Target, Type I restriction enzyme HsdR N-terminal domain-containing protein from Sphingobacteriales bacterium (possibly one domain of it): MLELSLPKFEYSLREKNGKLNIYDVVRKKYVALTPEEWVRQHFVHYLKNSKAVPINLINIEGGTRLNHLKKRTDIMVYSNELKPLLLVECKSPYEDLLQHAVFQIERYNQVIQAPFLALTNGLIHYYWKKEKDSTYHPLEDLPSYKEMSIGYP
Starting design, a 65-residue minibinder: MTIKELIKELLKIAKESSEVYKEYTEANGGKMSAEALREWFRLQRKFDKVLVRLYKAEEEEAAAQ

A model of the two together, with the target as the first chain:
Amino acid sequence: MLELSLPKFEYSLREKNGKLNIYDVVRKKYVALTPEEWVRQHFVHYLKNSKAVPINLINIEGGTRLNHLKKRTDIMVYSNELKPLLLVECKSPYEDLLQHAVFQIERYNQVIQAPFLALTNGLIHYYWKKEKDSTYHPLEDLPSYKEMSIGYP
Amino acid sequence: MTIKELIKELLKIAKESSEVYKEYTEANGGKMSAEALREWFRLQRKFDKVLVRLYKAEEEEAAAQ
Repeated sequence: MLELSLPKFEYSLREKNGKLNIYDVVRKKYVALTPEEWVRQHFVHYLKNSKAVPINLINIEGGTRLNHLKKRTDIMVYSNELKPLLLVECKSPYEDLLQHAVFQIERYNQVIQAPFLALTNGLIHYYWKKEKDSTYHPLEDLPSYKEMSIGYP
Repeated sequence: MTIKELIKELLKIAKESSEVYKEYTEANGGKMSAEALREWFRLQRKFDKVLVRLYKAEEEEAAAQ
């Protein structure tokens, strides 16, 4: 049985074309409930409910394309100055979080420059704070939105 | 169970969960009674079990094509 290690939340579901869909409070529409989407929706509500992140500062699959890359960010949290604050990569809970995936999120952040990173498959979570010397220090958990905002201009 | 039946079961569980949540919020001014919380979590765990079965069935159907 695959129970995620993220707080449970109240979800709204419907069927569309023989597939289960879940309401996305960020994108304000129903989206297909894939295993990765289940992780993403849990993490959105974790940010909102446990870390007090304003929902209007969360973006999912942001439309910003990084130069010639066809990469979409899973979840981006912005500061009140609309600068990247937290970059989250969500994986299916059936995927292992290998060292290779850790290096890939770091490389991606070389362009974005968010001060906080998260990598999760919904069962295991890795969090980091980016320091001014471009090193990353592991965290046991993300700080609250307010704390993340104070620690980075 | 078929994919269609699994989806119906998931929708049913989610509706039951929502009713328990609504009762908890209306009855206690948003404060969680221990009994309502236990039932809500029970339904949430039941949902997770059925969801795993749906994903397995969908994976098997995709592999057969």

Every structure and every binding outcome described here was computed by a model; none was measured in a laboratory.

## Round 1: Phe47 to Trp

Phe47 sits in the binder's second helix. In the starting design, which served as the first template, it packed against the target's Tyr11, Leu13 and Trp38. The edit to Trp was predicted to be strongly deleterious, and the template stayed as it was. The model no longer settled on a reliable binding arrangement, so there are no new contacts to compare. Trp is larger than Phe, and the likely reason is that this site had no room for the extra bulk.

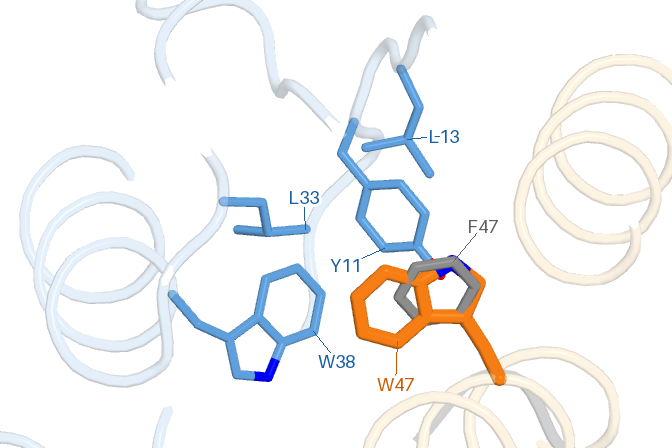
Close-up of Phe47 to Trp laid onto the earlier design's pose, with the old side chain gray, the new one orange and the target's Tyr11, Leu13, Leu33 and Trp38 blue. Here and below, any dashes link polar atoms that lie close in one sampled model; the text follows the consensus of the predictions, so the two can differ.

## Round 2: Leu10 to Phe and Phe47 to Met

Leu10, in the first helix, touched the target's Leu20, while Phe47 held the same three contacts as before. Both were changed at once. Predicted affinity was far lower than the template's, which was kept, and again no dependable pose emerged. Met is greasy but not aromatic, so the loss of Phe47's ring may have contributed. The pairing leaves the share of each edit unknown.

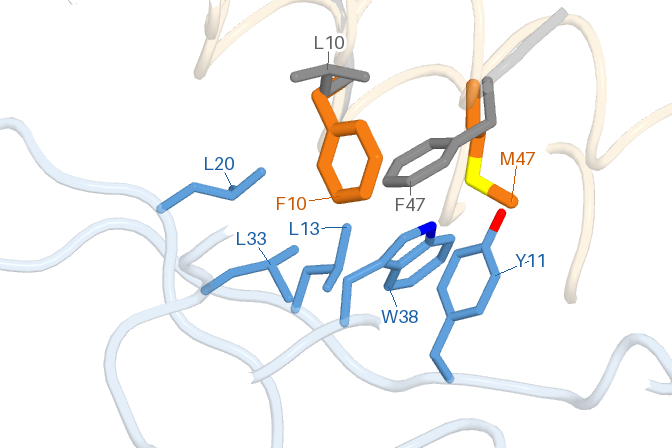
Close-up of Leu10 to Phe and Phe47 to Met laid onto the earlier design's pose, with the target's Tyr11, Leu13, Leu20, Leu33 and Trp38.

## Round 3: Leu51 to Asn and Leu54 to Val

These neighbors lie in the second helix. Leu51 packed against the target's Trp38 and Leu54 against its Leu20. Together the edits were predicted to be strongly deleterious, and the template was unchanged. The model could not place the variant with confidence. Asn is polar where Leu was greasy, a plausible mismatch for Trp38, though the smaller Val may also have cost something.

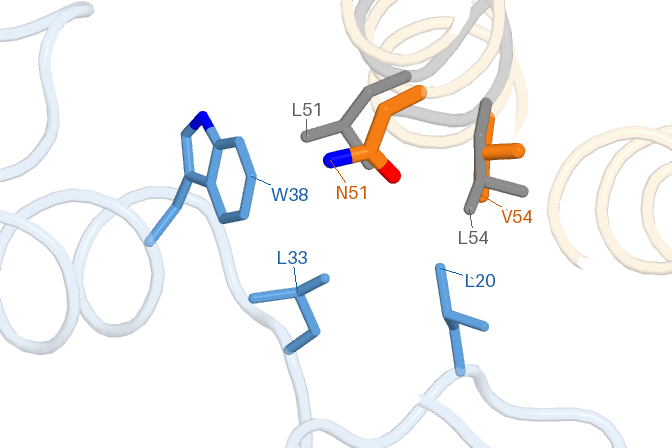
Close-up of Leu51 to Asn and Leu54 to Val laid onto the earlier design's pose, with the target's Leu20, Leu33 and Trp38.

## Round 4: Ser18 to Met and Tyr21 to Phe

Both residues are in the first helix, facing the target's Glu10. Ser18 reached it with a hydrogen bond from its own backbone, and Tyr21 packed against it. With both edits in place, predicted affinity fell far below the template's, so neither was carried forward. No trustworthy interface was produced. One possible reason is that Met put a greasy side chain near a negative charge, but the two edits cannot be told apart.

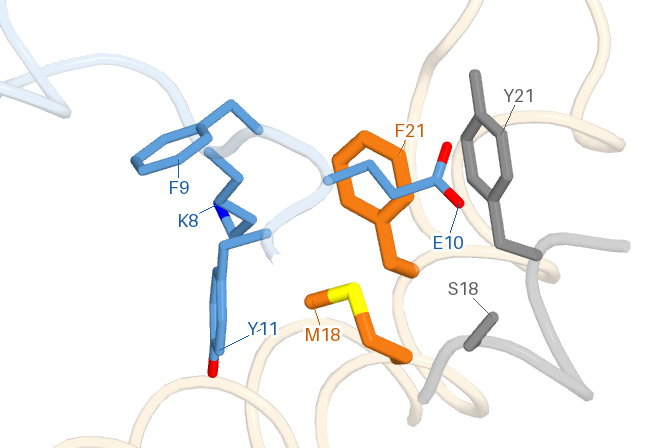
Close-up of Ser18 to Met and Tyr21 to Phe, with the target's Lys8, Phe9, Glu10 and Tyr11.

## Round 5: Ala14 to Phe and Ser17 to Arg

In the first helix, small Ala14 nestled against the target's Tyr11 and Leu13, and Ser17 made only slight contact with Glu10. An Arg there might be expected to attract Glu10's opposite charge. The pair was nevertheless predicted to be strongly deleterious, the binding pose became uncertain, and the template stood. Phe is much bulkier than Ala, so crowding at position 14 is a reasonable suspicion, not an isolated cause.

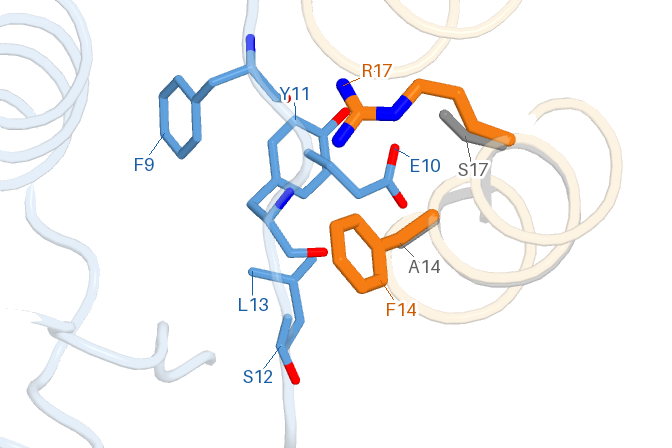
Close-up of Ala14 to Phe and Ser17 to Arg laid onto the earlier design's pose, with the target's Phe9, Glu10, Tyr11, Ser12 and Leu13.

## Round 6: Leu11 to Tyr

Leu11, in the first helix, packed against the target's Leu13, Arg14 and Leu20. Replacing it with Tyr gave a far lower predicted affinity, and the template was retained. The model offered no firm pose for the variant. Tyr is both larger and more polar than Leu, which probably suits a site lined by two leucines less well.

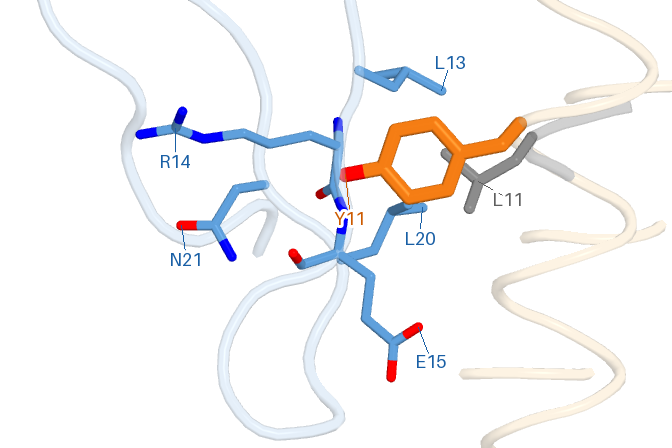
Close-up of Leu11 to Tyr laid onto the earlier design's pose, with the target's Leu13, Arg14, Glu15, Leu20 and Asn21.

## Round 7: Tyr55 to Trp

Tyr55, toward the end of the second helix, packed against the target's Thr34, Pro35 and Tyr94, and its side chain hydrogen-bonded to the backbone of Leu33 and Thr34. The edit to Trp was predicted to be strongly beneficial, and it became part of the template. Trp55 kept the packing and the bond to Leu33's backbone, gave up the one to Thr34, and added contact with Trp38. Its larger aromatic surface probably outweighed the lost bond.

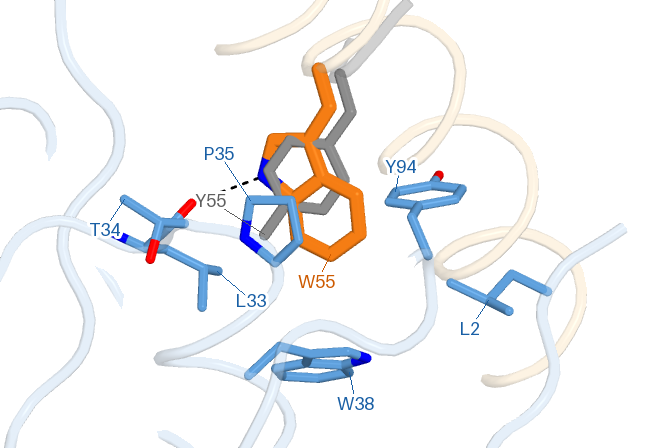
Close-up of Tyr55 to Trp, with the target's Leu2, Leu33, Thr34, Pro35, Trp38 and Tyr94.

## Round 8: Lys15 to Arg

Lys15 is in the first helix and had no steady contact with the target. Changing it to Arg was predicted to be neutral, and the template was left alone. Arg15 made no steady contact either. The edit preserved the positive charge at a position away from the interface, which fits the absence of an effect.

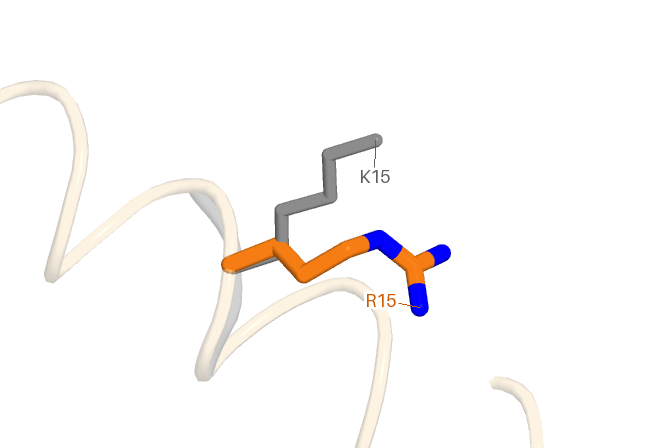
Close-up of Lys15 to Arg, with no target residue close enough to be drawn.

## Round 9: Ile7 to Thr

Ile7, near the start of the first helix, packed against the target's Glu15, Lys19 and Leu20. Thr in its place was predicted to be strongly deleterious, so Ile7 remained in the template. Thr7 still touched Glu15 and Leu20 but lost Lys19. Thr is smaller and more polar, so it probably covered this patch less well, although one lost contact hardly accounts for so large a drop.

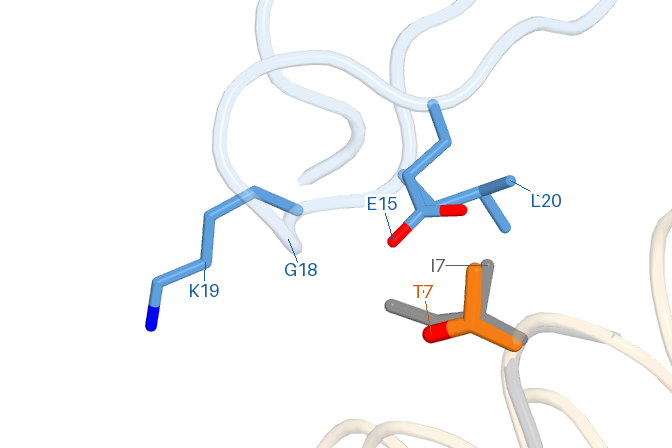
Close-up of Ile7 to Thr, with the target's Glu15, Gly18, Lys19 and Leu20.

## Round 10: Phe47 to Trp

The edit from Round 1 came up again, now on a template carrying Trp55. Phe47 still packed against the target's Tyr11, Leu13 and Trp38. Predicted affinity was again far lower, and the template kept its Phe. As before, the model reached no settled pose. The change at position 55 had not made Trp47 acceptable, which is consistent with a site too tight for the larger ring system.

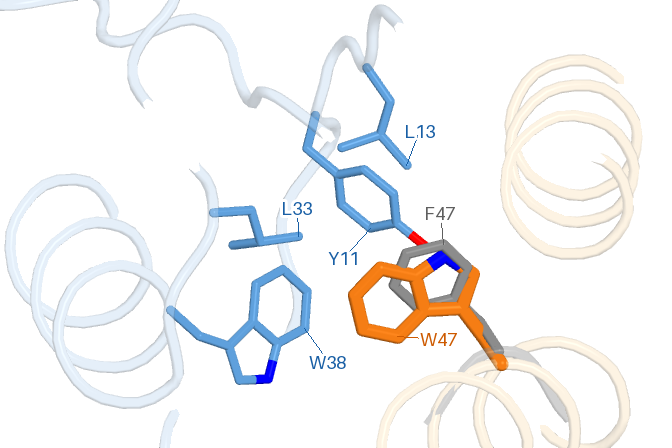
Close-up of Phe47 to Trp, with the target's Tyr11, Leu13, Leu33 and Trp38.

## Round 11: Asp48 to Trp and Leu51 to Trp

In the second helix, Asp48 formed a salt bridge with the target's Lys8, and Leu51 now packed against both Leu33 and Trp38. Turning both into Trp was predicted to be strongly deleterious, and the template did not change. No convincing pose was found. The double edit removed a negative charge that had paired with Lys8 and added much bulk; either could be responsible.

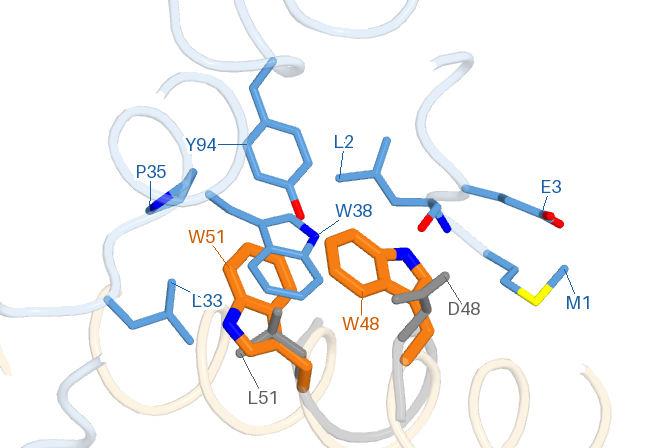
Close-up of Asp48 to Trp and Leu51 to Trp laid onto the earlier design's pose, with the target's Met1, Leu2, Glu3, Leu33, Pro35, Trp38 and Tyr94.

## Round 12: Phe41 to Trp and Leu51 to Phe

Phe41, in the second helix, packed against the target's Lys8, while Leu51 held Leu33 and Trp38. The combination had a far lower predicted affinity than the template, which again stood, and its placement on the target was unreliable. Both new side chains are larger than the old ones, so crowding is a fair guess, with no way to say at which position.

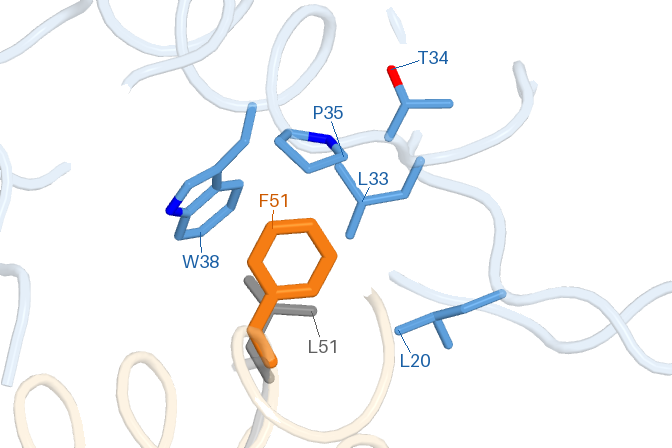
Close-up of Leu51 to Phe, with the target's Leu20, Leu33, Thr34, Pro35 and Trp38.

## Round 13: Gln44 to Tyr

Gln44, in the middle of the second helix, packed against the target's Lys8 and Tyr11 and hydrogen-bonded to Tyr11. The edit to Tyr was predicted to be beneficial, and it joined the template. Tyr44 kept the packing, extended it to Trp38 and His42, and hydrogen-bonded to His42 and to the backbone of Phe9. Elsewhere, Trp40's bond to Glu10 and Asp48's salt bridge with Lys8 disappeared, while Ser18's side chain gained a bond to Glu10. An aromatic ring with a polar hydroxyl probably suits this mixed surface better than Gln does.

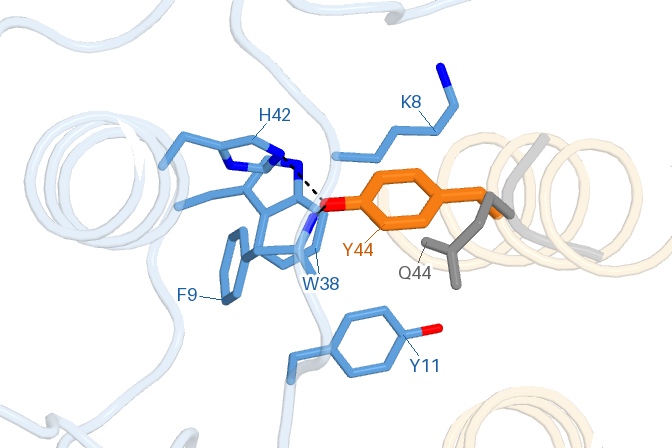
Close-up of Gln44 to Tyr, with the target's Lys8, Phe9, Tyr11, Trp38 and His42.

## Round 14: Trp55 to Gln

By now Trp55 packed against the target's Leu2, Thr34, Pro35, Trp38 and Tyr94, and hydrogen-bonded to Leu33's backbone. Gln at this position was predicted to be strongly deleterious, and Trp55 stayed in the template. The model lost its confident pose. Gln can hydrogen-bond but has no aromatic ring, so the missing packing surface is the likely cause.

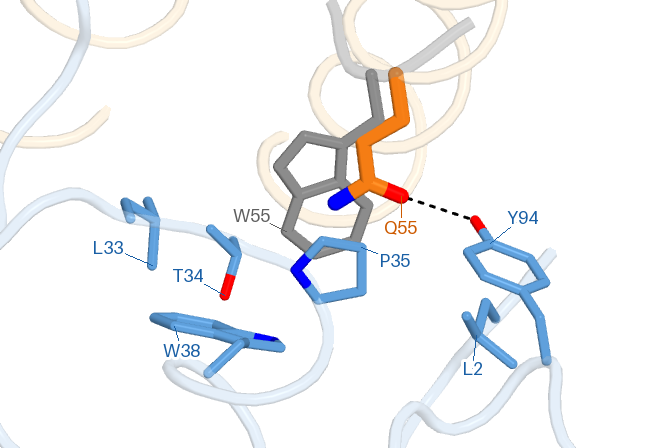
Close-up of Trp55 to Gln, with the target's Leu2, Leu33, Thr34, Pro35, Trp38 and Tyr94.

## Round 15: Tyr21 to Trp

Tyr21, in the first helix, packed against the target's Glu10. Its replacement by Trp was predicted to be neutral, and the template kept Tyr. Trp21 packed against Glu10 too. Around it, Ser17 and Trp40 gained hydrogen bonds to Glu10, and Ser18 bonded to it through its backbone instead of its side chain. One aromatic had replaced another with the same contact, which may be why little changed; the additional bonds brought no predicted gain.

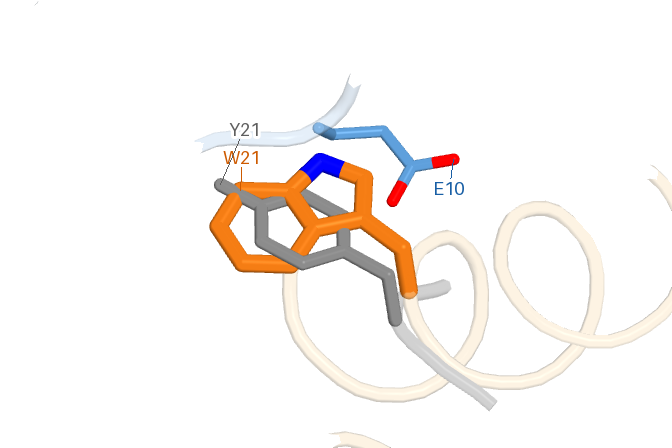
Close-up of Tyr21 to Trp, with the target's Glu10.

## Round 16: Phe41 to Asn and Val52 to Pro

Both positions are in the second helix. Phe41 packed against the target's Lys8 and Val52 against its Leu2. Together the edits were predicted to be beneficial, and both entered the template. Yet Asn41 only grazed Lys8, and Pro52 made slight contact with Leu2 and Tyr94. Ser17, Trp40 and Ser18's backbone now hydrogen-bonded to Glu10, while Ser18's side-chain bond and Tyr44's packing on His42 were lost. Similar bonds to Glu10 had accompanied no gain in Round 15, so the contacts do not explain this result. Pro often disturbs helices, which makes it more surprising still, and neither edit can be credited alone.

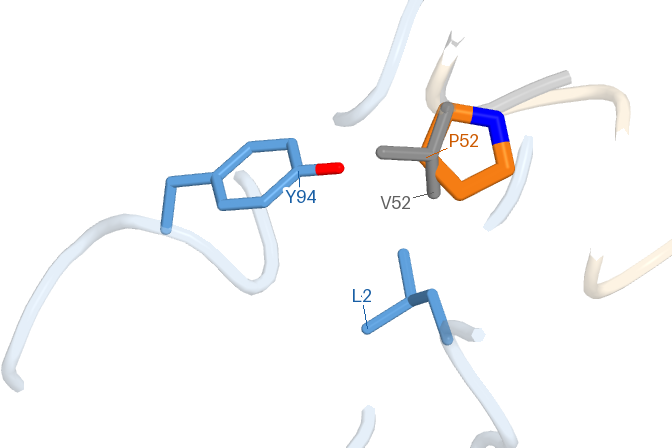
Close-up of Val52 to Pro, with the target's Leu2 and Tyr94.

The overall best was the Round 16 design, which combines Tyr44, Trp55, Asn41 and Pro52. Its predicted affinity is far higher than that of the starting design.

Final design: MTIKELIKELLKIAKESSEVYKEYTEANGGKMSAEALREWNRLYRKFDKVLPRLWKAEEEEAAAQ

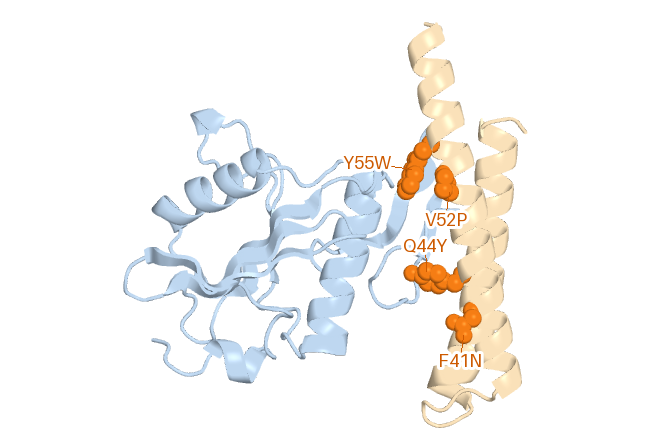
The whole final complex, with the target pale blue, the binder pale orange and the side chains that differ from the start shown as orange spheres.

## What this target wants from a binder

The predictions favor a broad aromatic side chain at binder position 55, against the target's Thr34, Pro35, Trp38 and Tyr94: Trp ranked above Tyr, and Gln far below Trp. At position 44 they favor Tyr over Gln, since it can pack and hydrogen-bond near Phe9, Tyr11, Trp38 and His42.

The greasy core calls for closely fitted side chains. Phe47 is preferred to Trp on two templates, Leu11 to Tyr, and Ile7 to Thr. Leu51 also looks worth keeping, as Asn, Trp and Phe all failed there in the predictions, though always alongside another edit. Small Ala14 may matter for the same reason, with similar doubt.

Near the target's Glu10, Tyr21 and Trp21 are predicted to serve equally well, and polar neighbors such as Ser17 and Ser18 can hydrogen-bond. Position 15 lies off the interface and tolerates a Lys-to-Arg swap. Asn41 and Pro52 are favored only as a pair, for reasons that remain unclear.

What to avoid, on these predictions, is extra bulk at position 47 or 11, and polar replacements where greasy or aromatic packing does the work, as at 7 and 55.